# Mutating a minibinder against an LprI family protein

The target was a lysozyme inhibitor LprI family protein from Agarivorans gilvus, possibly a single domain of it: MNLLTVKAFAHCRWLILLGTYGLMSFHASAAAQQPSNVCWQQASRAELNRCLEQELATLEQRQQQLVLLLQQQAAELEAISEGAKGLGLTLSQASDDFERFRDSYCRWEMKMMASGSGAGSQYLLCKIKLTENNLSHLQQWLKPSR

The starting minibinder had 77 residues: QVLDEVERKYAELSGNPKARYELVRAFMEASIPGNEPEQAEIALSAFEKAKDNPELAEAIFKQFMKVLRRQERRRQQ

Folding the sequences together gives this model.
């Protein structure tokens, strides 16, 4: 069975998985429903866009916190290592450049869809996807907190 | 507003790194009981660790100002 025919069987698979309630628990890992999937359950375009705006704001808040934590790590390392000097400044510049790139790239994508009714939603989805990718890359450098 | 006033005072102190450090540290400490206490605590800790690293200390201050300005925009929506 390929992925396209799974939609017809999706209801059957959900009923089976629900029947194994304990096993479903580990299916609710961090890789479950993406924010865009949750927002697509909204009844109108306006509700969808509000949902996407809230998700983007949440991701941006997480990104800002992660940058602050990485700046803290940079301050610690630069204090004890001459070779690490400039680490935090480079991080700050990269974060600013990412936000400028994200905003301009997603604006270009939105303008490519200017005749489509979902151009505004695509703008928000584009920013969400790029921000999630940036978070994923930054997270790899964060040391476990004590 | 408070954020604009803090940035104005910071700019006025451009020739006085000790006064800049004291301004920003006091501002971050005063921000801890606010809406983003965890981020203010992280920013203050990072800023103090960077006290002998003025370029990084300034970058940390500007990053914290971004946090607060985004929060302000969210409250206006």
């Amino acid at each position: 069975m390929n992925l396209l025919t799974v939609k017809a069987f999706a209801h059957c698979r959900w009923l089976i998985l629900l029947g194994t309630y304990g096993l479903m628990s580990f299916h609710a890992s961090a890789a479950a429903q993406q924010p865009s999937n949750v927002c697509w359950q909204q009844a109108s375009r306006a509700e969808l866009n509000r949902c996407l705006e809230q998700e983007l704001a949440t991701l941006e808040q997480r990104q800002q916190q992660l940058v602050l934590l990485l700046q803290q790590q940079a301050a610690e390392l630069e204090a004890i290592s001459e070779g690490a000097k400039g680490l935090g400044l480079t991080l700050s510049q990269a974060s600013d450049d990412f936000e400028r790139f994200r905003d301009s790239y997603c604006r270009w994508e939105m303008k490519m869809m200017a005749s489509g009714s979902g151009a505004g939603s695509q703008y928000l989805l584009c920013k969400i996807k790029l921000t999630e990718n940036n978070l994923s890359h930054l997270q790899q450098w964060l040391k476990p907190s004590r | 507003q408070v954020l604009d006033e803090v940035e104005r005072k910071y700019a006025e102190l451009s020739g006085n790194p000790k006064a800049r450090y004291e301004l920003v540290r006091a501002f971050m400490e005063a921000s801890i009981p606010g809406n983003e206490p965890e981020q203010a605590e992280i920013a203050l800790s990072a800023f103090e660790k960077a006290k002998d690293n003025p370029e990084l200390a300034e970058a940390i201050f500007k990053q914290f100002m971004k946090v607060l300005r985004r929060q302000e925009r969210r409250r206006q929506q």

The site was a helical surface of the target. Gln61, Gln64, Gln65, Gln71 and Gln72 surrounded the hydrophobic Val67, Leu68 and Leu69, with Glu60, Glu76, Glu78, Asp96 and Glu99 toward the edges. The binder faced it mainly with helices 3 and 4. All structures and binding effects here were computed, and would need checking by experiment.

## 1. R70K

Binder Arg70, in helix 4, formed salt bridges with target Glu60 and Glu99 and lay against Gln64, near the like-charged Arg102. Lysine was predicted to be neutral, so the starting design remained the current lead. It kept only the Glu99 bridge, which suggested the other contacts were dispensable.

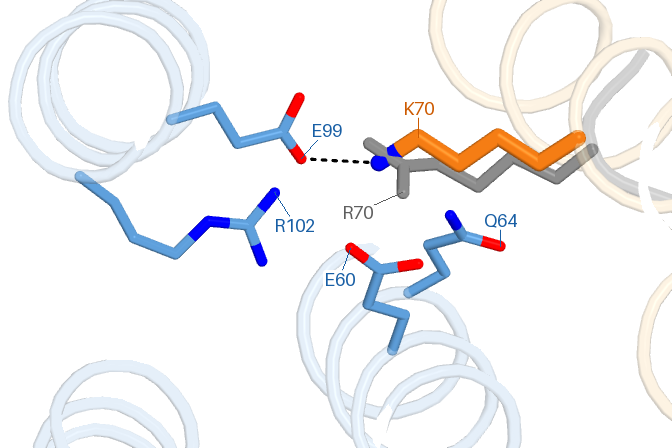
R70K near target Glu60, Gln64, Glu99 and Arg102, with the old side chain gray, the new one orange and target residues blue. Only one of the repeated predictions is pictured each time, with dashes for its possible hydrogen bonds; the description keeps to bonds found in a majority of the models.

## 2. Q39F

In helix 3, binder Gln39 rested on target Gln65. The modelled interface neither improved nor deteriorated, and the mutation was dropped. The ring additionally reached target Leu68 and Leu69, but losing binder Glu38's hydrogen bond to Gln65 may have offset that gain.

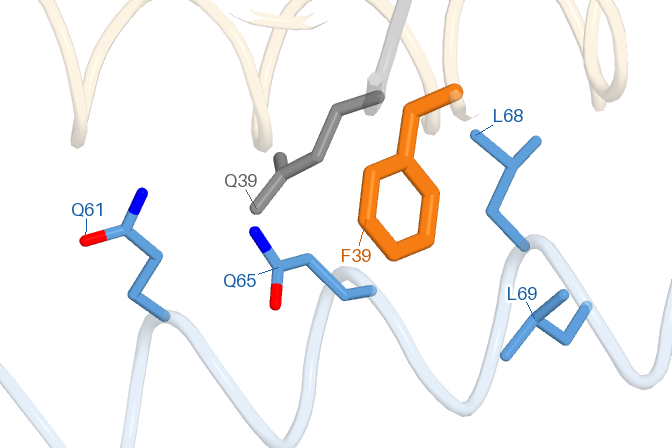
Q39F with target Gln61, Gln65, Leu68 and Leu69.

## 3. N53H/A59S/V67P

Binder loop residue Asn53 hydrogen-bonded to target Glu78. In helix 4, Ala59 grazed target Gln71, Leu89 and Ser92, and Val67 contacted target Gln64. This variant was predicted to bind worse and was discarded.

Ser59 gained a hydrogen bond to target Ser92, while His53 merely leaned on Glu78. Pro67 still met Gln64, but proline lacks a backbone NH and may have strained the helix.

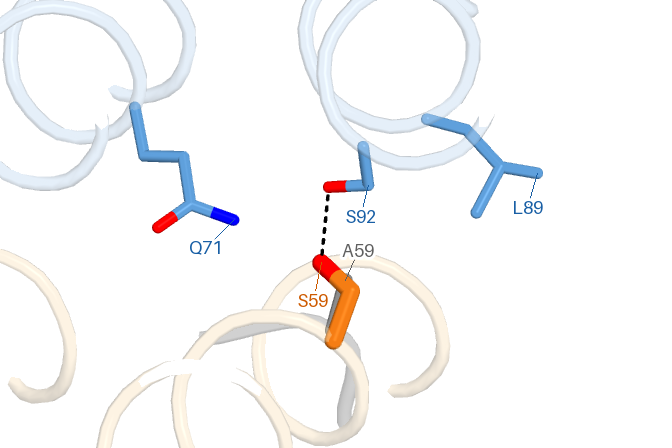
A59S beside target Gln71, Leu89 and Ser92.

## 4. Q39S/S45P/K49A

Along binder helix 3, Gln39 lay on target Gln65, Ser45 hydrogen-bonded to Gln72, and Lys49 formed a salt bridge with Glu76. The modelled interface improved, and this variant became the current lead.

Ser39 hydrogen-bonded to target Gln65, while binder Glu38 stopped doing so. Pro45 and Ala49 hardly touched the target. The contacts did not readily explain the gain, and no single mutation could be credited.

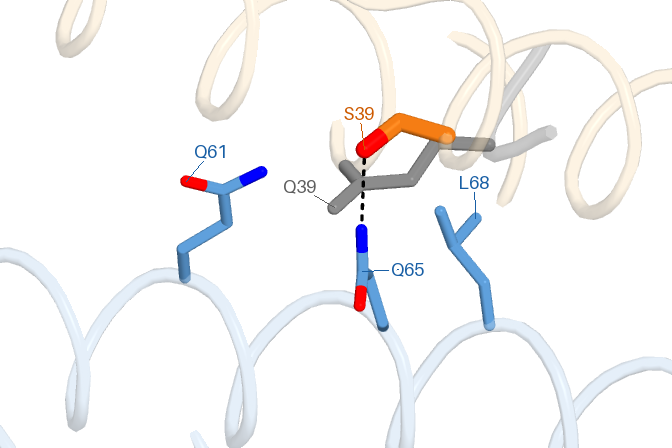
Q39S with target Gln61, Gln65 and Leu68.

## 5. N53D/E55T/K66R

Binder Asn53 bonded to target Glu78, while in helix 4 Glu55 touched Leu89 and Lys66 bridged Asp96 and Glu99. The calculation strongly disfavored this combination, so the lead stood.

Thr55 still touched target Leu89, but Asp53 put a negative charge beside Glu78 and Arg66 bridged only Asp96. Repulsion and the missing bridge were both plausible causes.

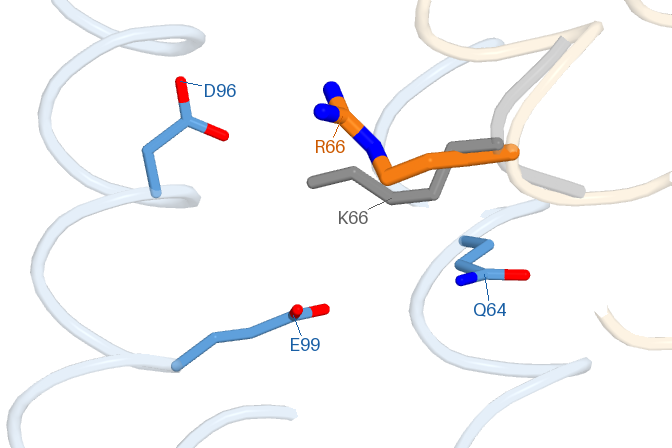
K66R near target Gln64, Asp96 and Glu99.

## 6. A50V

Ala50, in binder helix 3, only brushed target Ala75. Valine was predicted to be highly deleterious and was not kept. No reliable binding arrangement emerged, leaving no contacts to interpret. A β-branched side chain may have crowded the site or the binder's own fold.

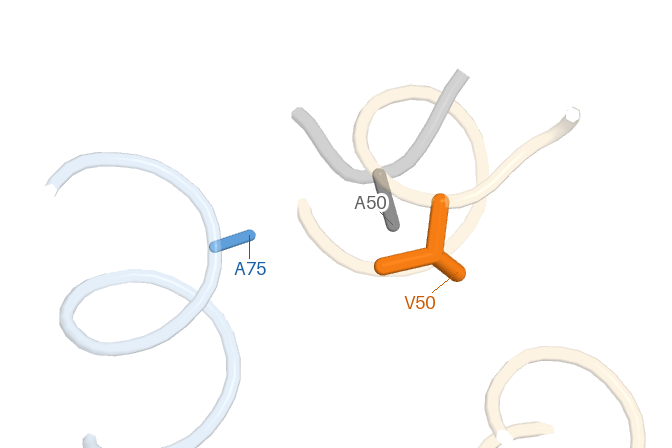
A50V and target Ala75.

## 7. I42N/L56W/R70F

Ile42, in binder helix 3, covered target Gln65, Leu68 and Leu69. Leu56, in helix 4, sat against target Ala75 and Gly88, and Arg70 paired with Glu99. The variant was expected to be a much weaker binder and was set aside.

The binder shifted. Asn42 left the leucines for a backbone-mediated hydrogen bond with target Gln72, and Phe70 lost the salt bridge. Trp56 hydrogen-bonded to target Gln71 and the Gly88 backbone, but these additions apparently could not compensate.

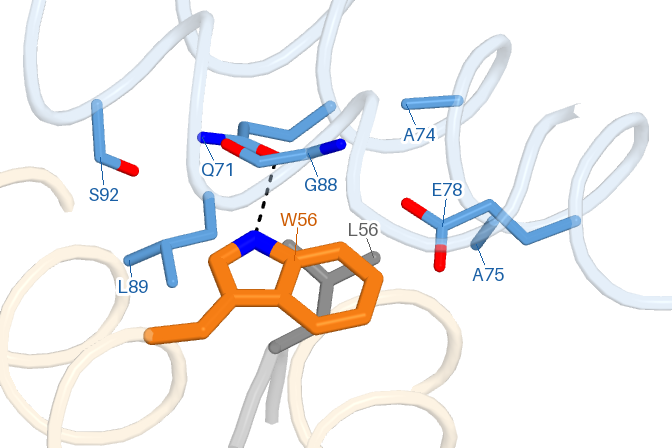
L56W among target Gln71, Ala74, Ala75, Glu78, Gly88 and Leu89.

## 8. S39E/I42L/E55W

Binder Ser39 bonded to target Gln65, Ile42 covered Gln65, Leu68 and Leu69, and Glu55 contacted Leu89. The modelled interface deteriorated sharply, leaving the lead unchanged.

Glu39 bonded to target Gln61 and Gln65, and Leu42 kept isoleucine's partners. Trp55 scarcely reached target Leu89, and binder Glu36 lost its bond to Gln61. These modest changes did not clearly account for so large a drop.

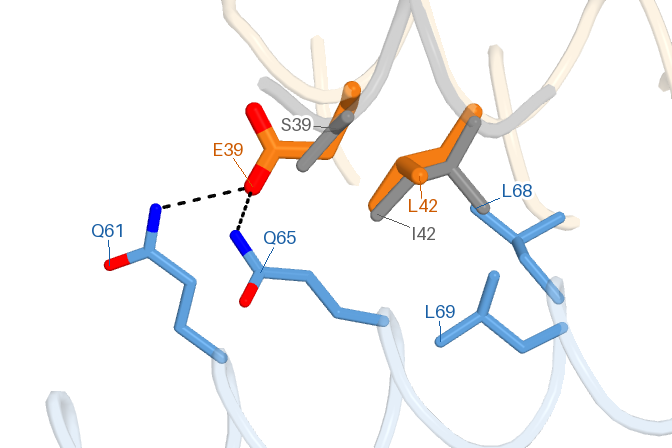
I42L and S39E with target Gln61, Gln65, Leu68 and Leu69.

## 9. E36A/L56A/Q63E

Binder loop residue Glu36 hydrogen-bonded to target Gln61, Leu56 met Ala75 and Gly88, and Gln63, in helix 4, lay across target Val67 and Leu68. Predicted binding was far worse, and the variant was rejected.

The binder moved, and both alanines were largely out of contact. Glu63 kept its packing but sat near the like-charged target Asp96. Lost packing and repulsion probably both contributed.

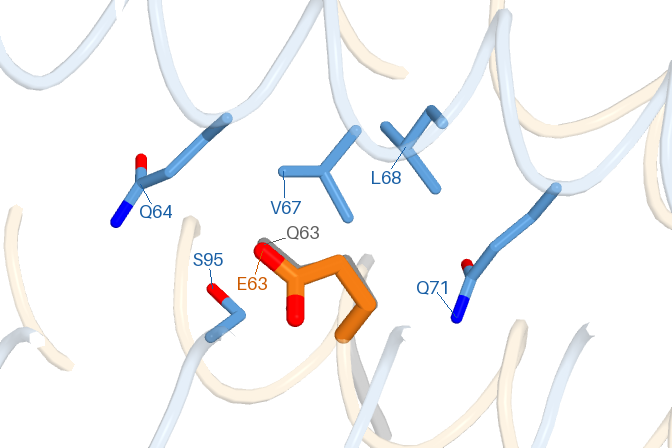
Q63E with target Gln64, Val67, Leu68, Gln71 and Ser95.

## 10. V67I

Binder Val67 packed against target Gln64. Isoleucine was predicted to be beneficial and was carried into the current lead.

It kept Gln64 and also reached target Leu68. Binder Leu56 gained contact with target Gln71, and Gln63 hydrogen-bonded to the Gln64 backbone. One extra carbon probably filled space beside the leucine while preserving the branched shape.

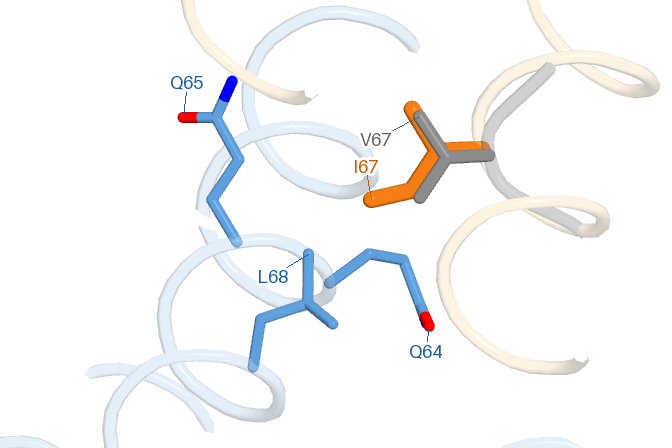
V67I next to target Gln64, Gln65 and Leu68.

## 11. P45E

Binder Pro45 made only glancing contact with target Gln72. Glutamate left predicted binding essentially unchanged, so proline stayed. Glu45 was similarly detached, suggesting that this side chain contributed little, though binder Glu38 and Gln63 lost interactions with target Gln65 and the Gln64 backbone, respectively.

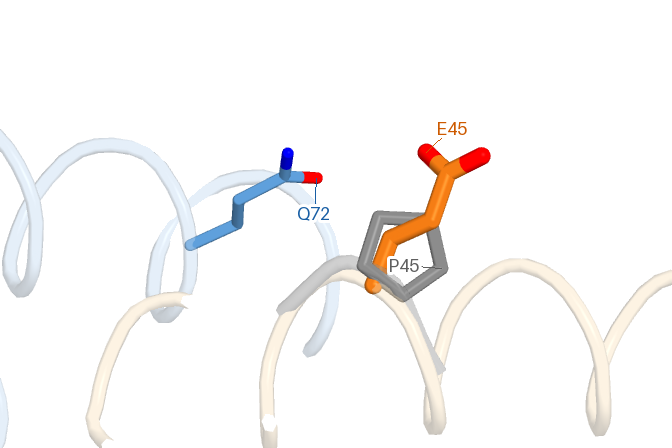
P45E beside target Gln72.

## 12. A49M/I60Q/R70K

Binder Ala49 skimmed target Gln72, Ala75 and Glu76. Ile60, in helix 4, rested on target Gln71, and Arg70 bridged to Glu99. Together the mutations were heavily disfavored by the calculation and were dropped.

The model could not place the binder with confidence. Because R70K alone had been neutral in the starting design, the bulkier Met49 or polar Gln60 seemed likelier culprits.

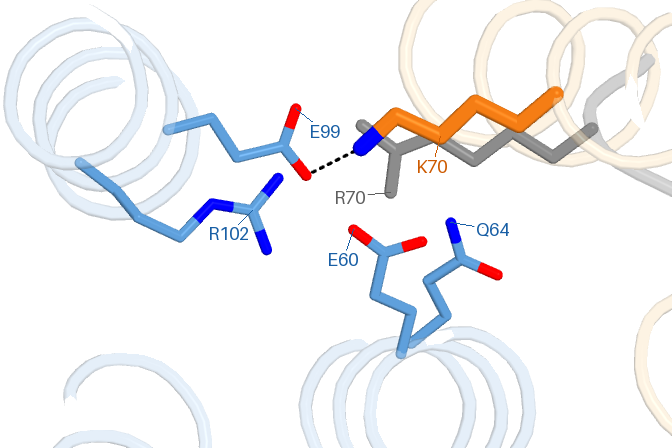
R70K with target Glu60, Gln64, Glu99 and Arg102.

## 13. I60R

Binder Ile60 lay against target Gln71. With arginine there, the modelled interface deteriorated greatly, and isoleucine was retained.

Arg60 hydrogen-bonded to both the side chain and backbone of Gln71, yet binder Glu38 and Ile42 lost target Gln65, and Ala46 lost Gln72. The long, charged side chain may have disturbed the seating of helix 3, outweighing its new bonds.

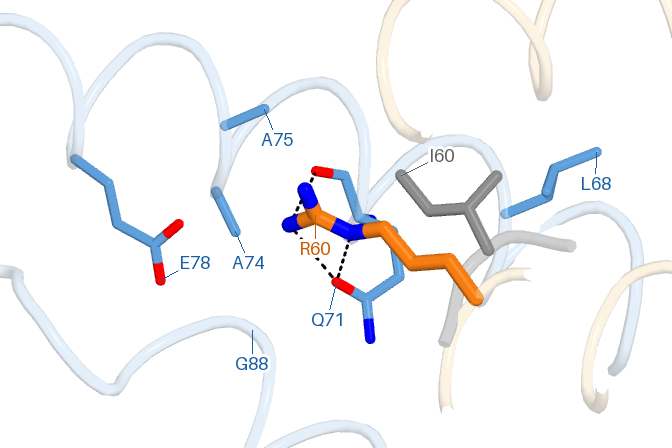
I60R among target Leu68, Gln71, Ala74, Ala75, Glu78 and Gly88.

## 14. P45I/E55Y/Q63L

Binder Pro45 grazed target Gln72, and Glu55 touched Leu89. Gln63 bonded to the target's Gln64 backbone while covering Val67 and Leu68. This variant was predicted to bind much worse and went no further.

No trustworthy pose was found. Leucine's side chain cannot hydrogen-bond as glutamine's can, but the cause remained unresolved.

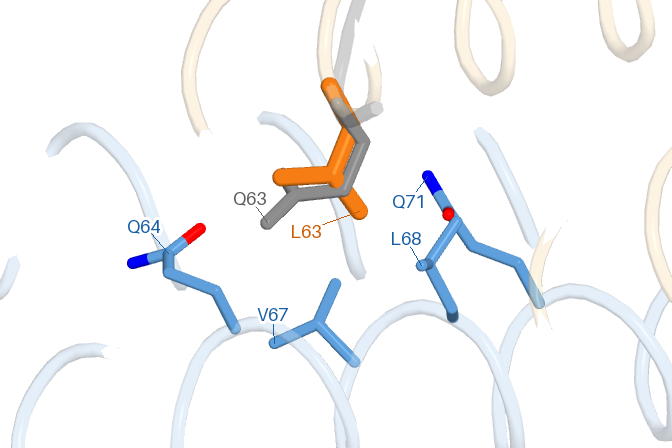
Q63L, overlaid on the earlier design's pose, with target Gln64, Val67, Leu68 and Gln71.

## 15. P45T/A46N/R70H

In binder helix 3, Pro45 brushed target Gln72 and Ala46 packed against it, while Arg70 in helix 4 paired with Glu99. The set was predicted to be strongly deleterious and was not adopted.

Thr45 stayed peripheral, Asn46 bonded to the backbone of target Leu68, and His70 left Glu99 to bond with Glu60 and the Ala57 backbone. The binder shifted, and its Glu38, Ser39 and Ile42 all lost target Gln65, which probably cost more than the new bonds returned.

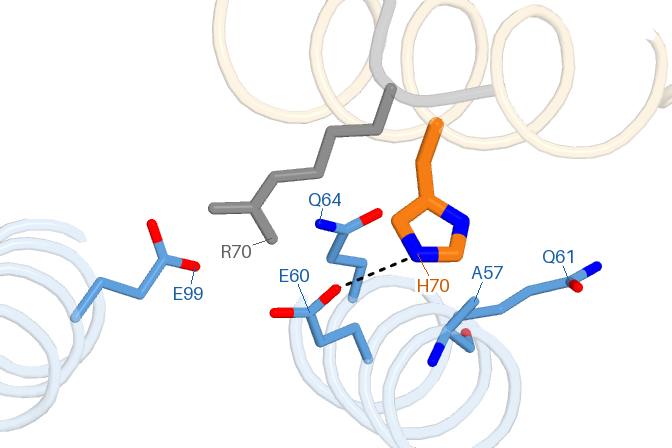
R70H with target Ala57, Glu60, Gln61, Gln64 and Glu99.

## 16. E36Y/P45T/R74Q

Binder Glu36 and Pro45 lightly touched target Gln61 and Gln72, respectively. Arg74, in helix 4, lay on target Ala57 and hydrogen-bonded to Gln61. A weaker binder was expected from this combination, so the lead held.

Thr45 settled against target Gln72, but Tyr36 found no lasting partner. The shorter Gln74 lost the Gln61 bond, perhaps loosening that end of the interface.

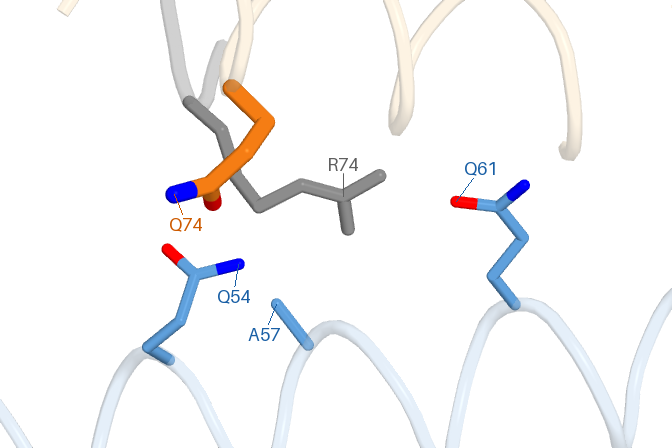
R74Q near target Gln54, Ala57 and Gln61.

## 17. I60M

Binder Ile60 was in contact with target Gln71. The calculation disfavored methionine, and it was not kept.

Met60 reached target Leu68 as well, but binder Ala43 and Ile67 lost that leucine, and Gln63 lost its bond to the Gln64 backbone. As with arginine, a longer side chain seemed to gain contacts at its neighbours' expense.

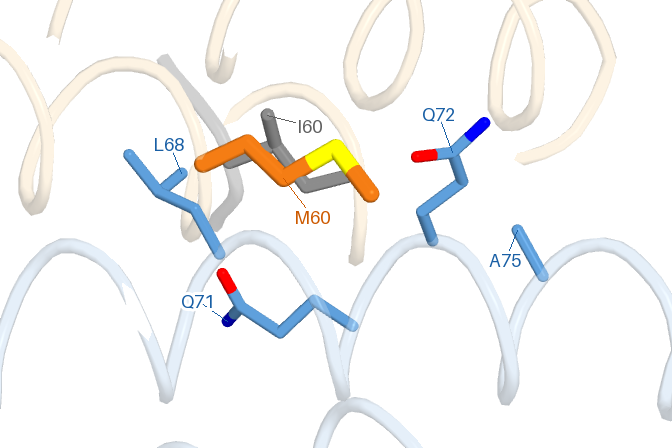
I60M with target Leu68, Gln71, Gln72 and Ala75.

## 18. E36L/I42L/R70K

Binder Glu36 grazed target Gln61, Ile42 covered Gln65, Leu68 and Leu69, and Arg70 bridged to Glu99. The variant was predicted to bind worse and was discarded.

Leu36 had no stable contact, Leu42 kept the same partners, and Lys70 switched to target Glu60. Binder Ser39 lost its hydrogen bond to target Gln65, and Leu56 lost Gln71. Small shifts may have added up.

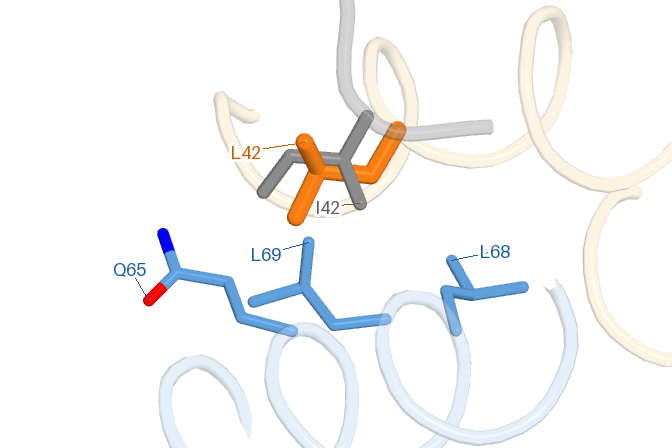
I42L against target Gln65, Leu68 and Leu69.

## The resulting design

The best design carried Q39S/S45P/K49A/V67I: QVLDEVERKYAELSGNPKARYELVRAFMEASIPGNEPESAEIALPAFEAAKDNPELAEAIFKQFMKILRRQERRRQQ

It was predicted to bind far better than the start, with a confidently modelled interface.

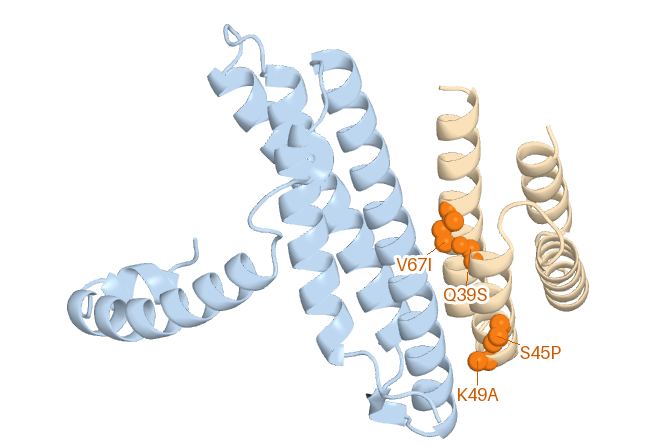
The final complex, with the target pale blue, the binder pale orange and the side chains differing from the start as orange spheres.

## What the target wanted

The predictions favored compact hydrophobic packing around target Leu68, supplied by binder Ile42, Ala43 and Ile67, with Ile60 on Gln71 and Leu56 against Ala74, Ala75 and Gly88. Single mutations gave the firmest evidence: isoleucine over valine at binder position 67, isoleucine over methionine or arginine at 60, and alanine over valine at 50.

Around that core, the favored design used uncharged polar groups: binder Ser39 for target Gln65, Asn53 for Glu78, and Gln63 for the Gln64 backbone. Positive side chains served helix 4, with binder Lys66 and Arg70 meeting the target's Asp96/Glu99 patch and Arg74 reaching Gln61. Binder positions 39 and 45 each tolerated a very different residue.

The calculations argued against extra bulk at binder positions 50 and 60. Less directly, since the mutations came in groups, they also argued against acids at 53 and 63, much larger or smaller residues at 56, and losing the positive charge at 70. New hydrogen bonds generally did not pay when the existing packing was disturbed.